Client: The target is the TonB C-terminal domain-containing protein from Rufibacter sp. DG15C, possibly just one domain of it, and the binder is a nanobody.

Target sequence: MPTQDSTKVYSKEEVDAQAFFAPKKNSKNDLYNLMRFISKEYRFPGAAIRYGLSGDVLLLFTVDKQGNLTDFKVDKPMYPEIEAELIRVVQLTSGQWKPAMKDDKVVNSMFTLPWKFSVR

Starting nanobody: QVQLQESGGGLVQAGGSLRLSCAASGRTSIIFRMGWFRQAPGKEREFVATIRWGDGKTYYTDSVKGRFTISRDNAKNTVYLQMNSLKPDDTAVYYCAARRFEFIDEIVEELFLYWGQGTQVTVSS

Where is the site?

Consultant: It spans a helical stretch of the target around M35 to K40, a loop carrying Y42 and F44, and a strand around W115 to S118 that leads into V119 and R120. The nanobody meets it mainly through CDR3 and CDR1. Numbering is sequential along each chain, with no antibody scheme. Every structure and binding effect here is computed, and none is measured.

Client: What does S to T at position 29, in CDR1, do?

Consultant: Predicted binding is essentially unchanged, so the starting design remains the current lead. S29 forms a backbone-to-backbone hydrogen bond with the target's R120, whereas T29 simply rests against that residue. The trade appears to be even.

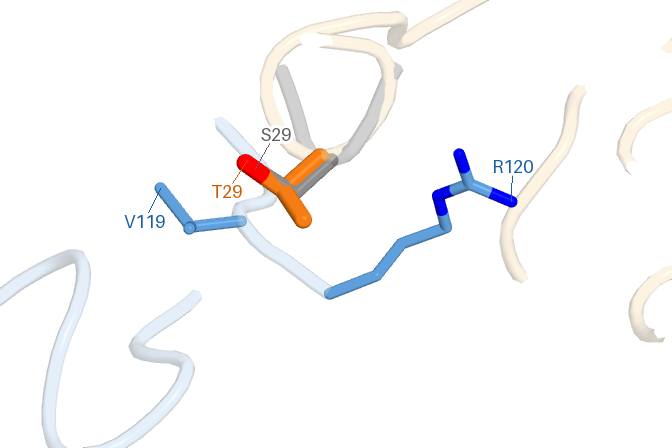
S to T at position 29 near target V119 and R120, with the old side chain gray, the new one orange and target residues blue, as in all close-ups. Each close-up shows one of several predicted models, with close polar atoms joined by dashes; the text goes by what most predictions agree on, which may be fewer bonds.

Client: And F to W at position 103, in CDR3?

Consultant: That variant is predicted to bind more weakly. F103 lies against the target's M35, I38 and W115. Tryptophan keeps those neighbors and reaches the target's L113 too, but its larger ring may fit less comfortably between helix and strand.

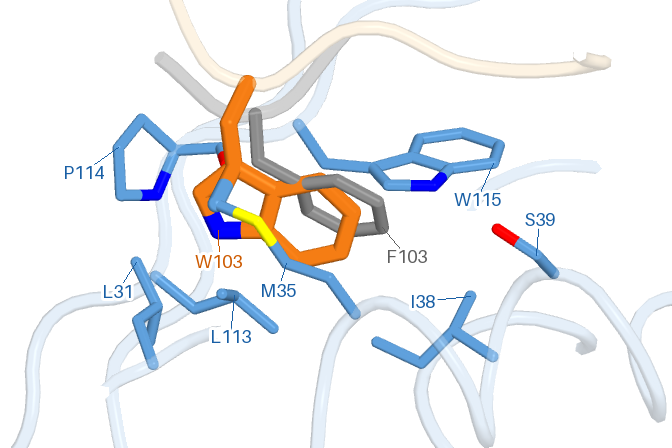
F to W at position 103, with target M35, I38, L113 and W115.

Client: What about F to L at position 101, in the same loop?

Consultant: It is a far poorer predicted binder. F101 nestles among the target's S39, Y42, F44, W115 and F117, a largely aromatic pocket. With leucine, the complex cannot be placed reliably, so its contacts are unknown. A smaller, branched side chain probably cannot replace the flat ring.

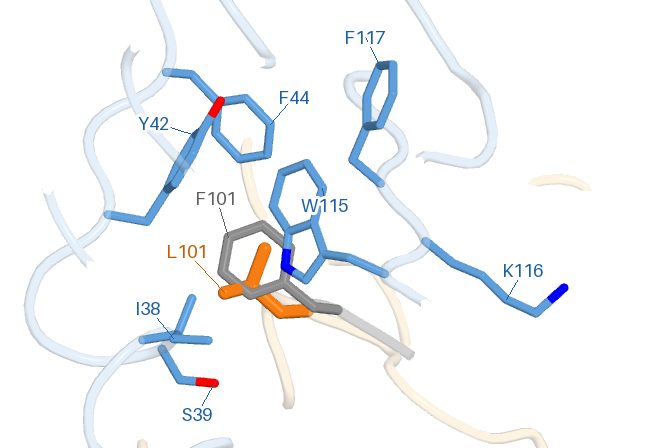
F to L at position 101, with target S39, Y42, F44, W115 and F117.

Client: Next door, how does R to Y at position 100 fare?

Consultant: It performs about the same in silico and is not kept. R100 hydrogen-bonds to the backbone of target S39 and Y42, while tyrosine only grazes S39. The contacts don't explain why losing those bonds costs so little.

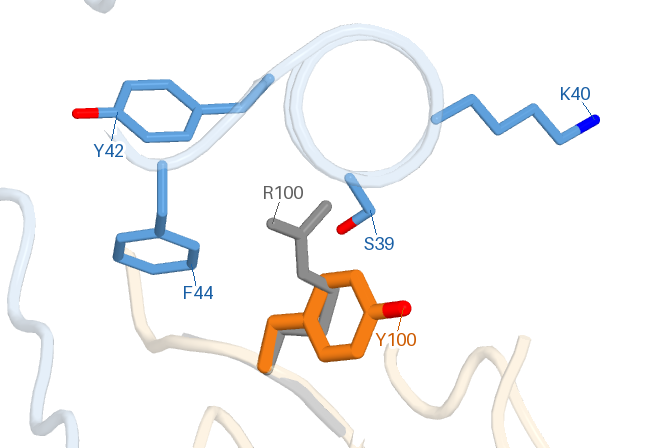
R to Y at position 100, with target S39, K40, Y42 and F44.

Client: Further along CDR3, what comes of E to G at position 110?

Consultant: The variant is predicted to bind more tightly and becomes the current lead. E110 leans against the target's R36, whereas G110 hydrogen-bonds to it through the backbone. The nanobody's L111 also gains contact with R36, although F101 loses touch with target F117. Removing the side chain plausibly lets the loop settle closer to the helix.

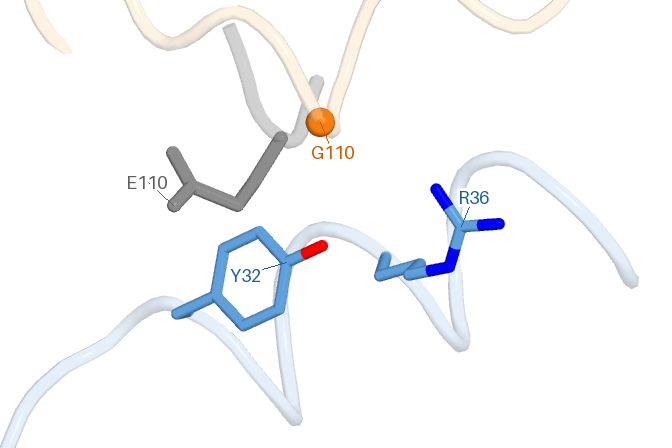
E to G at position 110, with target Y32 and R36.

Client: Then G to Q at position 110?

Consultant: This underperforms the current lead in silico. The backbone hydrogen bond to the target's R36 disappears, and glutamine makes only glancing contact. Since both glutamate and glutamine trail glycine, a long side chain seems to be the obstacle, charged or not.

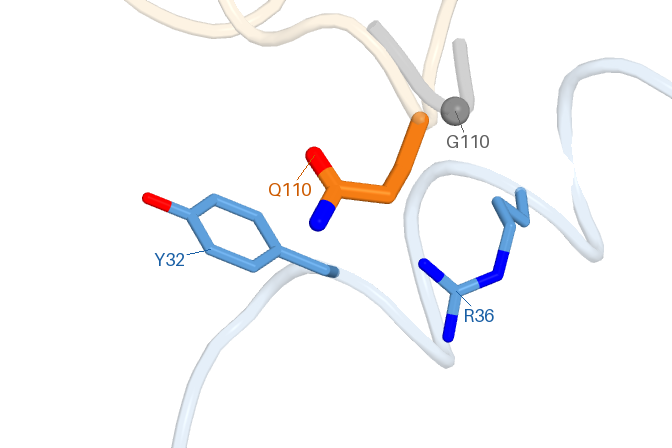
G to Q at position 110, with target Y32 and R36.

Client: Back in CDR1, what about I to L at position 30?

Consultant: The change is computed to be unfavorable. I30 sits against the target's F44, and leucine touches both F44 and V119. The two side chains are equal in size and similarly hydrophobic, so isoleucine's branching close to the backbone may be what matters.

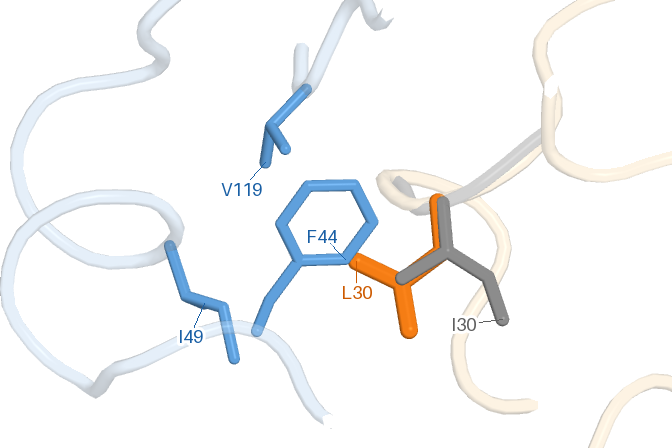
I to L at position 30, with target F44, I49 and V119.

Client: How does F to R at position 101 do?

Consultant: It is expected to be a much weaker binder. In the current lead, F101 contacts the target's S39, Y42, F44 and W115. Arginine yields no trustworthy model of the complex, but burying a flexible, charged side chain among those rings would probably be costly.

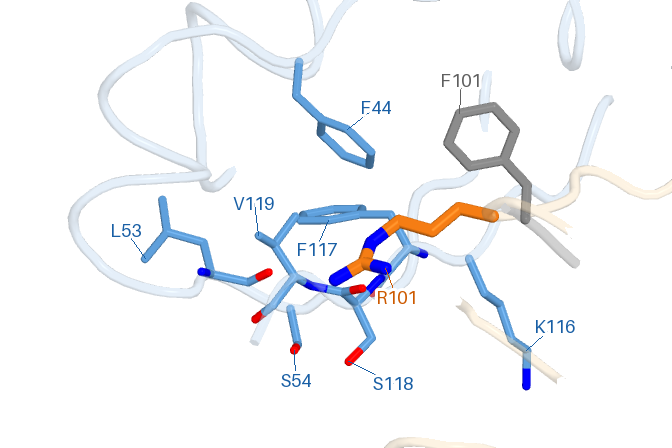
F to R at position 101, laid onto the earlier design's pose, with target F44, K116, F117 and S118.

Client: And F to Y at position 101?

Consultant: That too is predicted to bind far more weakly, and again its position on the target is uncertain. Tyrosine keeps the ring and adds only a hydroxyl, for which the pocket may have neither room nor a partner. Together with leucine and arginine, it suggests a need for a nonpolar ring of phenylalanine's size.

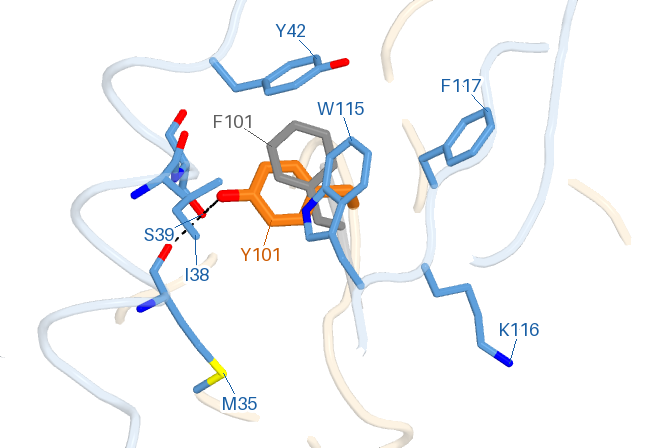
F to Y at position 101, with target I38, S39, Y42, W115 and F117.

Client: What happens with I to F at position 30?

Consultant: The result is a poorer predicted binder. Phenylalanine keeps isoleucine's contact with target F44 and extends to I49 and V119. As with leucine, touching more of the target does not help, which again hints that isoleucine's shape suits this spot.

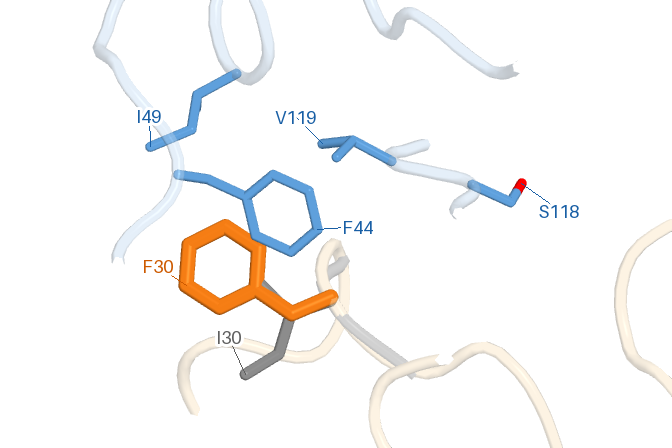
I to F at position 30, with target F44, I49 and V119.

Client: In CDR2, what about W to L at position 53?

Consultant: It is computed to be about neutral, so the current lead stands. Both side chains lie against the target's R120, and the nanobody's F101 regains contact with target F117. The large indole ring appears to be dispensable here.

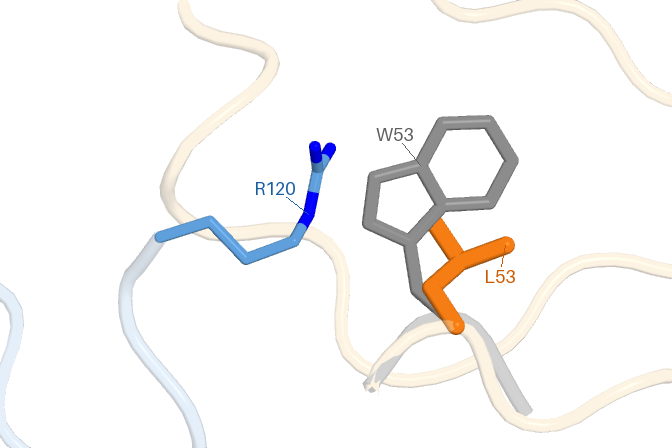
W to L at position 53, with target R120.

Client: What does R to K at position 100 do?

Consultant: It outperforms the current lead in silico and replaces it, carrying G110 along. Lysine keeps arginine's hydrogen bonds to the backbone of target S39 and Y42 and adds contact with F44. The nanobody's F101 recovers target F117, and its F103 reaches the target's L113. The slimmer charged tip may let this part of CDR3 seat more snugly.

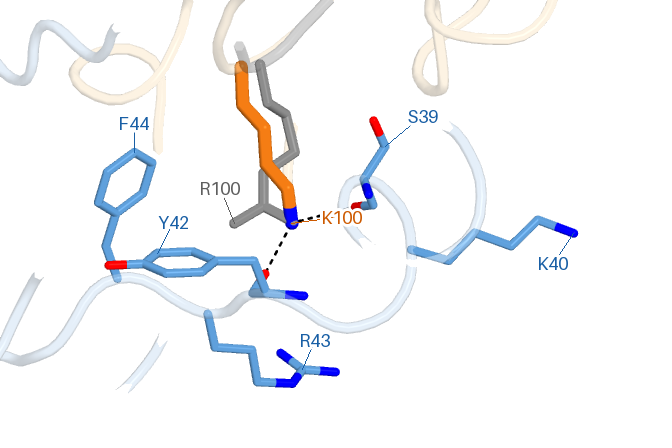
R to K at position 100, with target S39, Y42 and F44.

Client: And E to Q at position 102, also in CDR3?

Consultant: Expect a weaker binder. Both residues make the same backbone-to-backbone hydrogen bond with the target's K116, so the contacts don't account for the difference. One possibility is that glutamate's negative charge is useful near that lysine, even without a salt bridge.

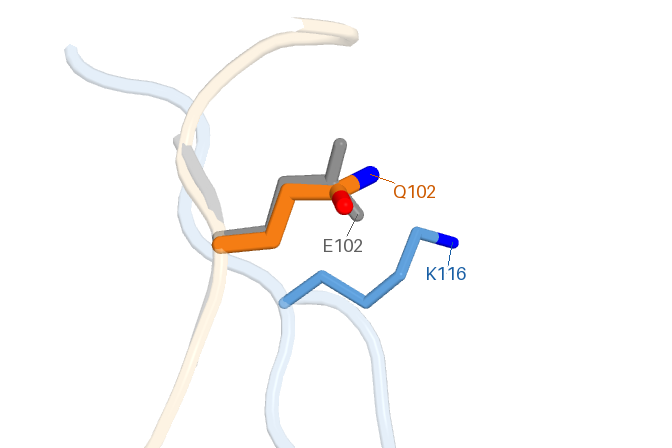
E to Q at position 102, with target K116.

Client: How about V to P at position 108, in that same loop?

Consultant: The change is computed to be strongly unfavorable. Valine and proline both touch the target's Y32, so the cause may lie within the nanobody. Proline restricts the backbone and removes its amide hydrogen, which could disturb the shape of CDR3.

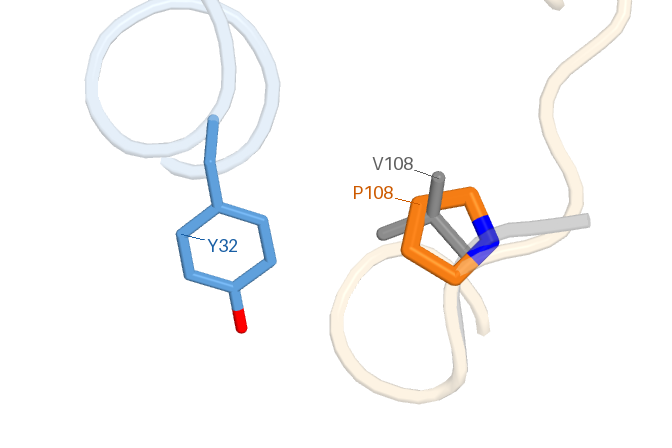
V to P at position 108, with target Y32.

Client: What about K to D at position 100?

Consultant: This variant is predicted to bind much more weakly. K100 bonds to the backbone of target S39 and Y42 and touches F44, while aspartate gives no dependable binding arrangement. Its short, negative side chain cannot donate those bonds and may be repelled by backbone carbonyls. Uncharged tyrosine matches arginine in the predictions, so lost bonds alone are unlikely to explain the drop.

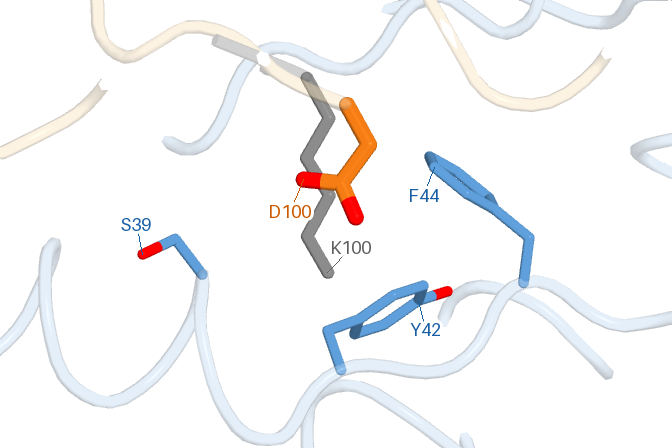
K to D at position 100, with target S39, Y42 and F44.

Client: And I to F at position 104, in the middle of CDR3?

Consultant: It is a better predicted binder and becomes the current lead, retaining K100 and G110. I104 touches target M35 in the starting design but has no consistent partner by this stage. Phenylalanine reaches the target's L31, M35 and P114, a hydrophobic patch that suits a broad ring. Elsewhere, the nanobody's F103 gains target P114, its L111 gains target Y32, and its D105 forms a salt bridge with target K116. The benefit may therefore be spread across the loop.

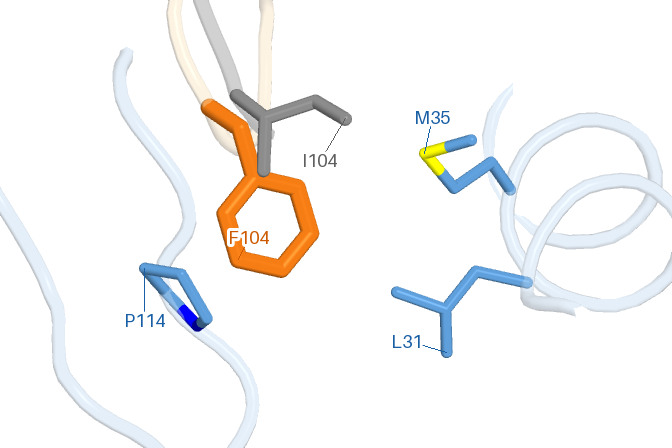
I to F at position 104, with target L31, M35 and P114.

Client: What does L to W at position 113 of the nanobody's CDR3 do?

Consultant: It underperforms in silico. Leucine rests against the target's S39 and K40. Tryptophan keeps K40 but trades S39 for R36, and the nanobody's K100 loses its hydrogen bond to the S39 backbone. The extra bulk seems to unsettle the fit along the helix.

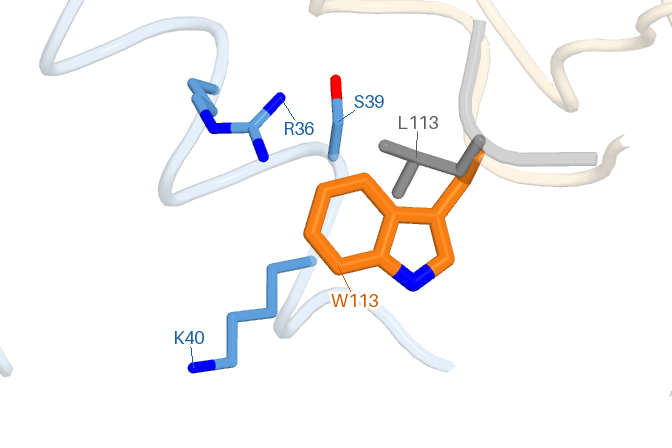
L to W at nanobody position 113, with target R36, S39 and K40.

Client: Which design comes out best overall?

Consultant: The one combining E to G at position 110, R to K at position 100 and I to F at position 104. It is predicted to bind far more tightly than the starting design, and its interface is modelled with confidence.

Final sequence: QVQLQESGGGLVQAGGSLRLSCAASGRTSIIFRMGWFRQAPGKEREFVATIRWGDGKTYYTDSVKGRFTISRDNAKNTVYLQMNSLKPDDTAVYYCAARKFEFFDEIVEGLFLYWGQGTQVTVSS

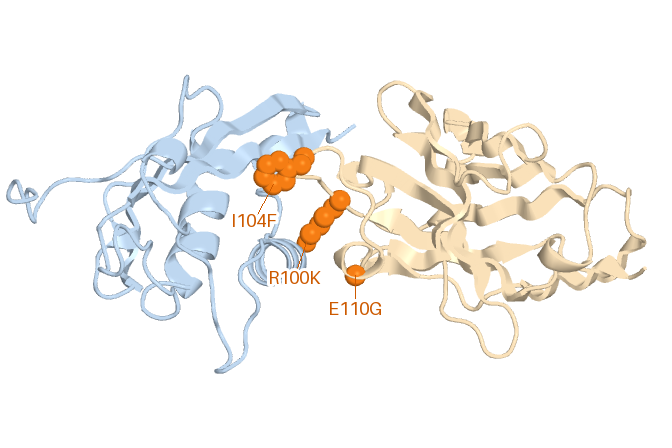
The whole final complex, with the target pale blue, the nanobody pale orange and the side chains that differ from the start as orange spheres.

Client: So what does this target want from a binder?

Consultant: The predictions favor a CDR3 that sets phenylalanines between the target's helix and strand. F101 fills the pocket lined by Y42, F44, W115 and F117, F103 lies against M35, I38 and W115, and F104 covers L31, M35 and P114. Around them, they favor lysine at 100 for the target backbone at S39 and Y42, glutamate at 102 beside target K116, and glycine at 110 for a close approach to target R36. Moderately sized hydrophobic residues suit the edges: I30 against target F44, V108 against Y32, and the nanobody's L113 against S39 and K40. Positions 29 and 53, near target R120, tolerate the changes tried.

The predictions argue most strongly against replacing F101, or placing aspartate at 100 or proline at 108. They also disfavor tryptophan at 103 or 113, long side chains at 110, glutamine at 102, and leucine or phenylalanine at 30. Added bulk is predicted to pay off at 104, where a hydrophobic patch lies unused, but touching more of the target is not enough in itself.